# Antibody Variants Against an Alphaproteobacterial Regulatory Protein

The target is a regulatory protein from Alphaproteobacteria, or possibly one domain of it. The binder is an antibody Fv.

Target sequence: MKSFLRICTALAVFAFPSMGWTDVNLLMAEEPGCSWCARWNAEVGDAYHLTDEGRTAPLQRFDLHDGPPDGVTLKSGIYFTPTFVLVKDGVELSRIEGYPGEDFFWGFLARMLENAGLPAGEPTQDNG

Starting Fv: VH: QVQLVQSGAEVKKPGSSVKVSCKASGGTLNDYFVHWVRQAPGQGLEWMGGIVPSIGIADYNQRFKGRVTITADESTSTAYMELSSLRSEDTAVYYCARDAGPNTQIFLLAYWGQGTLVTVSS VL: DIVMTQTPLSLSVTPGQPASISCRSSQSLEYSPDKNVLHWYLQKPGQSPQLLIYFVSNRASGVPDRFSGSGSGTDFTLKISRVEAEDVGVYYCMQGLELRLTFGQGTKLEIK

Structure prediction before any mutation:
């Protein structure tokens, strides 16, 4: 009869190190018929992942009516779409309500990241 | 409860400039949109522009064609509106107002200063 | 720019009677589904404007329940069920949907 004690060693293979897994995301609440969501998508969304801010806080979209992703704790309800929520390890740090234009969006996001100790746009030291 | 306290009334000559201050007490301006609204005698309300002090970005009513400059000082929770090349038509009460919540782009002028009368006379 | 149009521009009301003020916008004030960014302010004689009604129908703190707001899209109404002497002043609607912020022309409410 074969011993299954070797199964315990296989389970140890899946003790994933949390290598670089500080989960920082920018959540975007959206819903059908949200014209300001469409405007953000057109002006910012296509290029967001290419920015230092987007790499620091990758976008994660959710439908307002479905609620936030599992494991997310919000400070308060979301009433307007789009609403952007900066989360770290599932906990809301701050949010941007609405989208009136690019300059204010980027300004708020940069300040929110800075206040969270996650400044974006700093050059890497290997460049200089 | 935040209170907005503005600088005192001013009498100015045409062609000069005026700088009005708006200081928060019992709260802060830093992450909030701070707006400037004027009201000429017997007239309605006109938005002039606004700033978010923490990010230093301002937006302006283009009707003023670069005559208005809005700035802020985070360390004192004070916003400023400077109007240059004054005309007699600029005689008005100038109000500051702060938005209800921080980092919002759905605008609601929840808190108002007491107003500053600027009289432009030749 | 979003043009805000108030009617009437002046009201003279016997105390205890109702009043109604209309505000129309040149484009929809709906920010997200069923959410309209339309506010009402009251400027009493010699005072700064003060928030009266926000997001169409929510009364600001301390505002009596005789004030109510309604509407959506481009058409909004402020109602006072029974006008009192303290209600005298100029009523403004404002859109908060986009910069440049714009106000209606104002409606002056007087007693008599």

Numbering is sequential along each chain. Antibody residues are marked heavy or light, and unmarked residues belong to the target.

The site has three parts. A helix presents F104, F108 and R111 to the heavy chain, a strand offers the backbone of E97 to CDR-H3, and a patch around W36 and F80 meets CDR-L1.

All structures and outcomes here are model predictions, and experiments might disagree. Each mutant is compared with the reference, the best design so far.

## 1. Heavy 55, 57 and 106, light 33

This mutant combines I to Q at heavy position 55, I to F at heavy 57 and 106, and P to H at light 33. Predicted affinity is down.

Heavy Q55 hydrogen-bonds to the F104 backbone but loses isoleucine's packing against F108. Light H33 only grazes E31, where proline rests against both E31 and G33. The two phenylalanines keep their predecessors' partners. Lost packing may explain the decline, though no mutation is isolated.

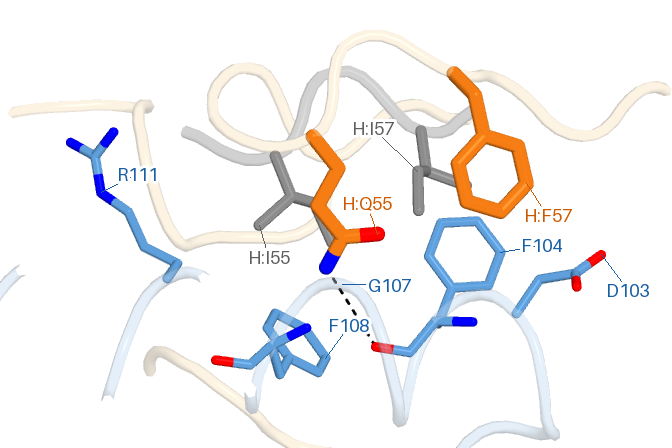
Heavy I to Q at 55 and I to F at 57 near D103, F104 and F108, with old side chains gray, new ones orange and target residues blue. Each close-up shows one of several predicted models, with close polar atoms joined by dashes; the discussion ignores those that don't recur across predictions.

## 2. Light 31

With Y to L at light position 31, modelled binding appears essentially unaffected.

Leucine keeps tyrosine's contacts with W36 and F80, while giving up G98 and a hydrogen bond to the Y99 backbone. This suggests that hydrophobic contact matters more here than that bond. The starting Fv remains the reference.

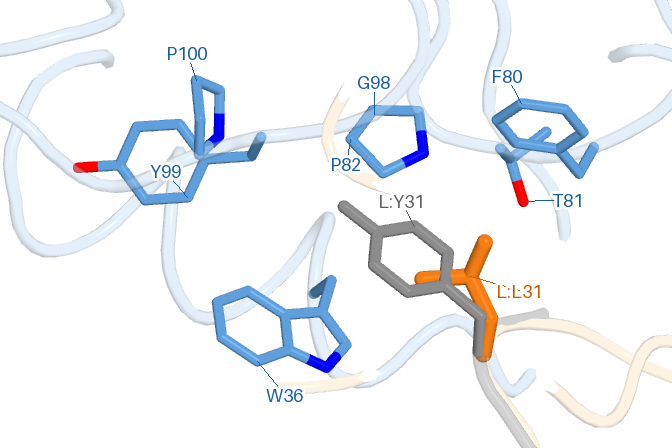
Light Y to L at 31, with W36, F80, G98 and Y99.

## 3. Heavy 33

Due to F to I at heavy position 33, the predicted interaction is undermined.

Phenylalanine lies against F104, whereas isoleucine finds no lasting partner. The shorter, branched side chain probably cannot reach the helix.

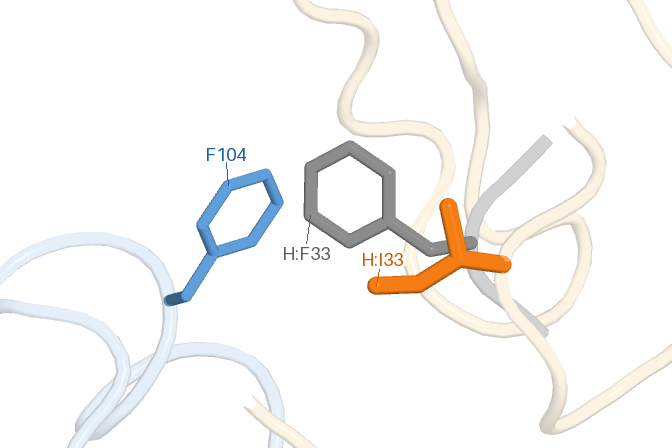
Heavy F to I at 33, beside F104.

## 4. Heavy 55

For I to R at heavy position 55, computed affinity is sharply down.

Isoleucine sits against F104, G107 and F108. The mutant cannot be placed reliably on the target, so its contacts are unknown. A long, charged side chain plausibly suits this nonpolar surface poorly, consistent with the decline of the mutant carrying polar glutamine here.

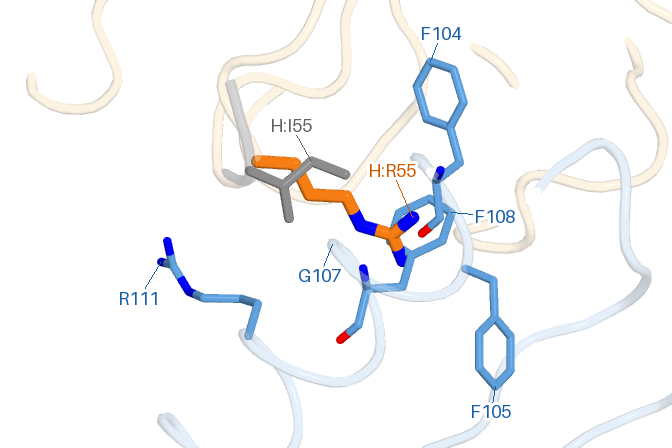
Heavy I to R at 55, laid onto the reference pose near F104, G107 and F108.

## 5. Light 35

In the presence of K to W at light position 35, predicted binding appears greatly diminished.

Lysine lies along F80 and hydrogen-bonds to the Y79 backbone. No dependable complex emerges with tryptophan, whose rigid bulk may not fit where a flexible chain does.

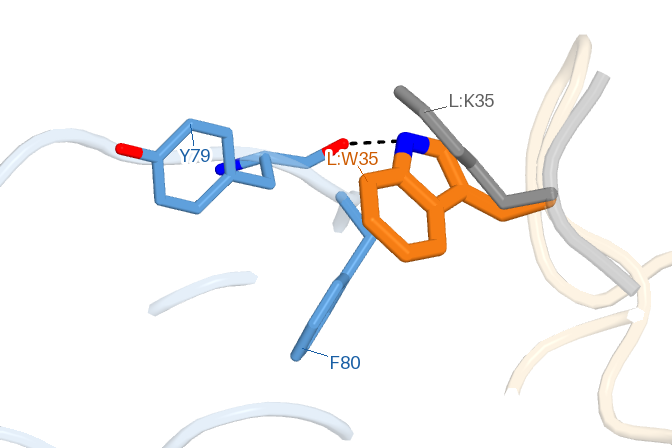
Light K to W at 35, with Y79 and F80.

## 6. Heavy 33, 57, 103 and 105

The heavy chain takes F to Y at position 33, I to W at 57, N to H at 103 and Q to I at 105. Expected affinity is far down.

In the reference, the first two positions touch F104 and the other two pair with the E97 backbone. The mutant's placement is uncertain, so contacts cannot identify the cause.

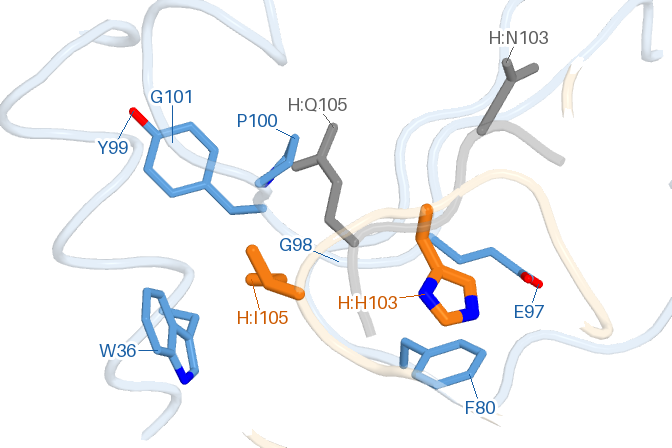
Heavy Q to I at 105 and N to H at 103, near E97, Y99 and P100.

## 7. Heavy 103

Due to N to Y at heavy position 103, the modelled interaction is reinforced.

Asparagine touches F108 and hydrogen-bonds to the R95 backbone. Tyrosine gives up that bond, keeps the backbone pairing with E97, and spreads across I96, F108, R111 and M112, adding a hydrogen bond to N115. Heavy D31 also gains a salt bridge to R111. The ring probably helps by covering more nonpolar surface between strand and helix. This mutant becomes the reference.

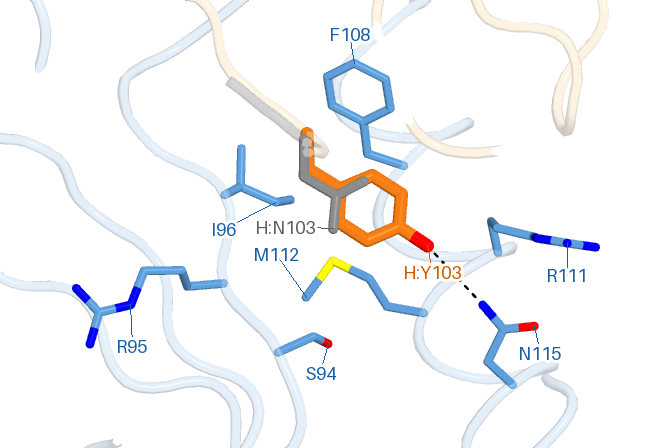
Heavy N to Y at 103, among I96, F108, R111, M112 and N115.

## 8. Heavy 103, 105 and 107, light 32

With Y to L at heavy position 103, Q to H at heavy 105, F to I at heavy 107 and S to Q at light 32, predicted binding appears diminished.

Heavy L103 retains F108 and M112 and reaches R95, but loses I96, R111 and N115. Heavy H105 and light Q32 add hydrogen bonds, while heavy 107 has no stable contact in either form. The added bonds may fail to repay the lost ring, although the effects cannot be separated.

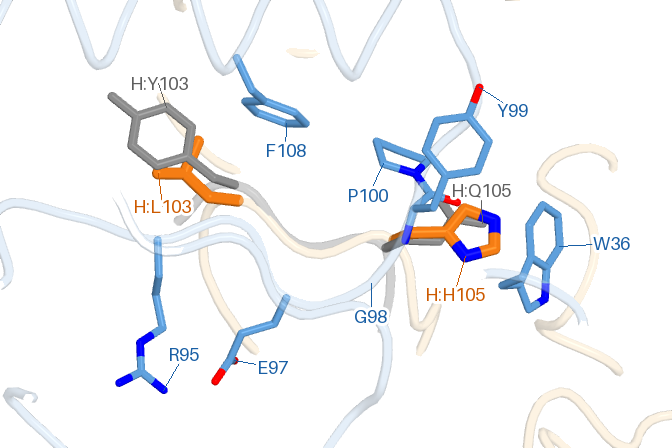
Heavy Y to L at 103 and Q to H at 105, with W36, R95, E97 and F108.

## 9. Light 34

Due to D to G at light position 34, the computed interaction is strengthened.

Neither residue holds a contact with the target, so contacts do not explain the gain. Glycine might ease a turn in CDR-L1, or losing the charge might help. The mutation joins heavy Y103 in the reference.

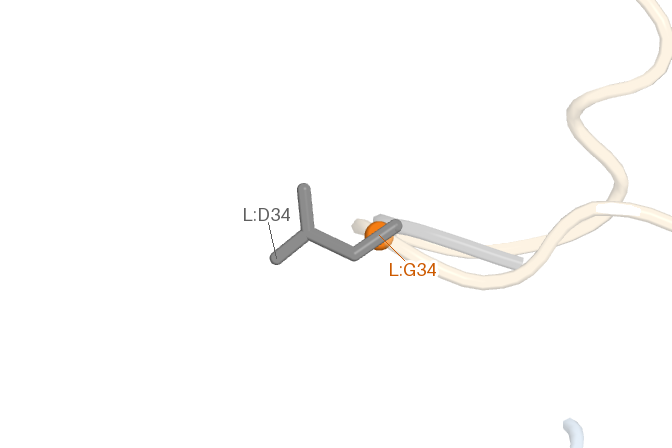
Light D to G at 34, with no target residue near enough to draw.

## 10. Heavy 106, light 31, 37 and 97

This mutant combines I to P at heavy position 106 with Y to F at light 31, V to I at light 37 and L to Y at light 97. Predicted affinity is up.

Light Y97 reaches W36, where leucine has no steady partner. Light F31 keeps its ring contacts without the bond to Y99. Heavy P106 and light I37 stay against F80, though proline gives up E97. Elsewhere, heavy F33 gains P100 and F108, while heavy Y103 loses R111 and N115. Better aromatic packing is a plausible cause, but credit belongs to the set, and all four mutations enter the reference.

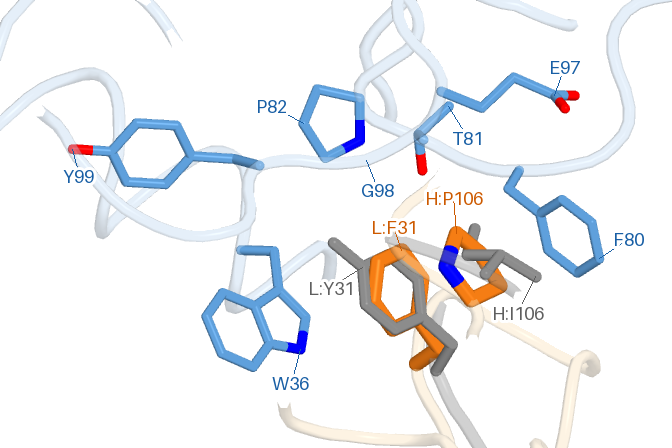
Light Y to F at 31 and heavy I to P at 106, near W36, F80 and E97.

## 11. Heavy 33, 104 and 105, light 32

In the presence of F to M at heavy position 33, T to Y at heavy 104, Q to F at heavy 105 and S to K at light 32, modelled binding appears much diminished.

Heavy M33 keeps only F104. Heavy Y104 trades a hydrogen bond to E97 for contact with F80, and heavy F105 loses W36 and the bond to Y99 while gaining F108. Light K32 forms a salt bridge with E31, apparently too little to compensate.

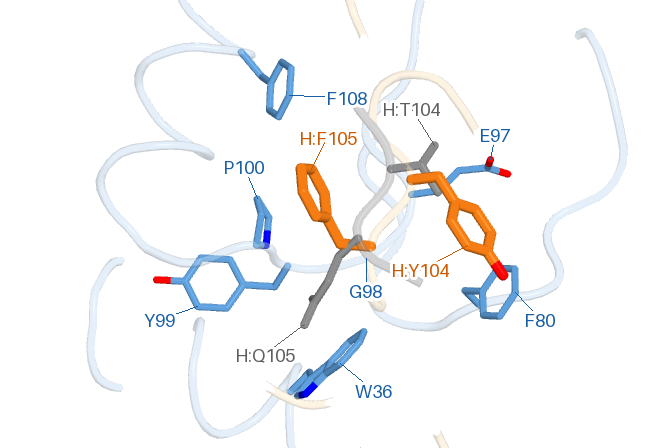
Heavy Q to F at 105 and T to Y at 104, with F80, E97, Y99 and F108.

## 12. Heavy 57

Due to I to D at heavy position 57, the predicted interaction is severely undermined.

Isoleucine touches D103 and F104, whereas aspartate keeps only F104. A carboxylate likely repels D103 and makes a poor cover for an aromatic ring.

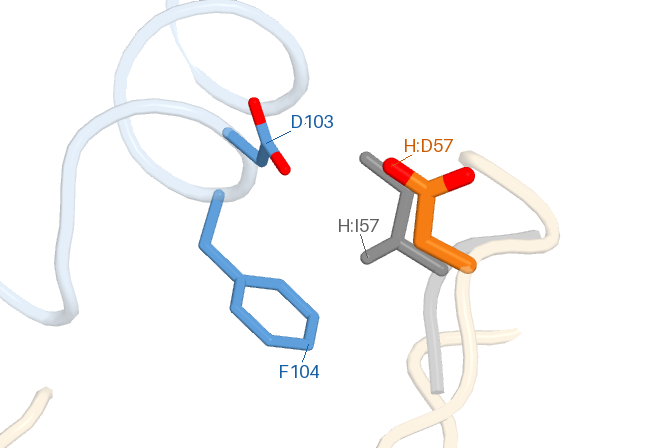
Heavy I to D at 57, beside D103 and F104.

## 13. Heavy 33 and 107, light 31 and 97

For F to N at heavy position 33, F to V at heavy 107, F to L at light 31 and Y to F at light 97, computed affinity is steeply down.

Heavy N33 loses P100, F104 and F108, and heavy V107 loses a marginal contact with P100. Light L31 gives up G98, and light F97 only brushes W36. Mutants 2 and 3 make heavy 33 a likelier cause than light 31, without proving it.

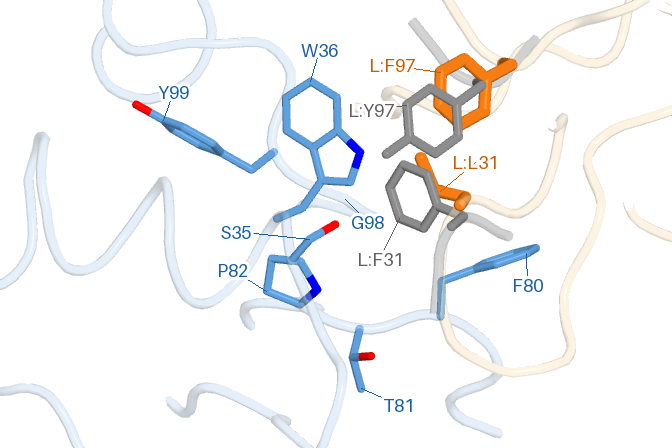
Light F to L at 31 and Y to F at 97, near W36, F80 and G98.

## 14. Heavy 31 and 54, light 32 and 99

With D to Y at heavy position 31, S to R at heavy 54, S to D at light 32 and L to F at light 99, predicted binding appears strongly diminished.

Heavy R54 gains a salt bridge to E114 but brings positive charge beside R111, which loses its bridge to heavy E74. Light D32 hydrogen-bonds to T81 but sits near the equally negative E31. Heavy Y31 makes no lasting contact, and light F99 stays on F104. Charge repulsion may outweigh the new bonds.

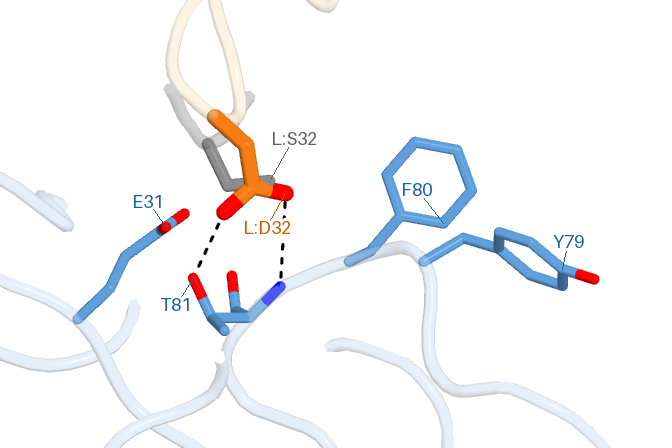
Light S to D at 32, with E31, F80 and T81.

## What the target wants

Mutant 10 is the best design overall, with predicted binding far better than the start. It carries heavy Y103 and P106, and light F31, G34, I37 and Y97.

Final Fv: VH: QVQLVQSGAEVKKPGSSVKVSCKASGGTLNDYFVHWVRQAPGQGLEWMGGIVPSIGIADYNQRFKGRVTITADESTSTAYMELSSLRSEDTAVYYCARDAGPYTQPFLLAYWGQGTLVTVSS VL: DIVMTQTPLSLSVTPGQPASISCRSSQSLEFSPGKNILHWYLQKPGQSPQLLIYFVSNRASGVPDRFSGSGSGTDFTLKISRVEAEDVGVYYCMQGYELRLTFGQGTKLEIK

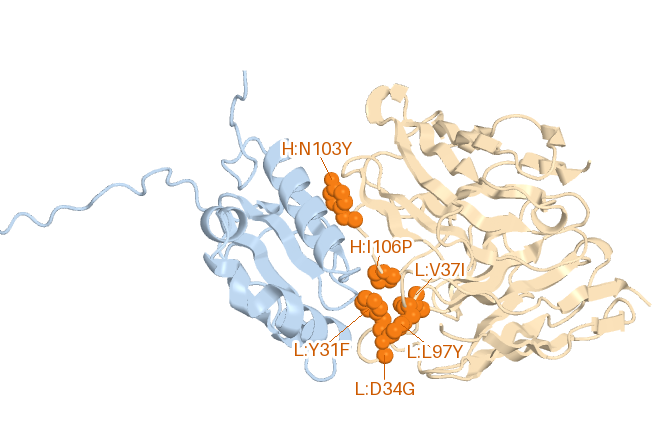
The final complex, with the target pale blue, the antibody pale orange and side chains that differ from the start as orange spheres.

On the helix, the predictions favor hydrophobic cover: phenylalanine at heavy 33, isoleucine at heavy 55 and 57, and tyrosine at heavy 103. Along the strand, they favor backbone pairing of heavy 103 and 105 with E97 and, on evidence from combined mutations only, polar side chains at heavy 104 and 105. Around W36 and F80, the preferred design has a hydrophobic residue at light 31, lysine at light 35 and tyrosine at light 97, with glycine at light 34 making no contact itself.

The predictions argue against removing the ring at heavy 33, arginine at heavy 55, aspartate at heavy 57 and tryptophan at light 35. More tentatively, they disfavor like charges beside R111 and E31.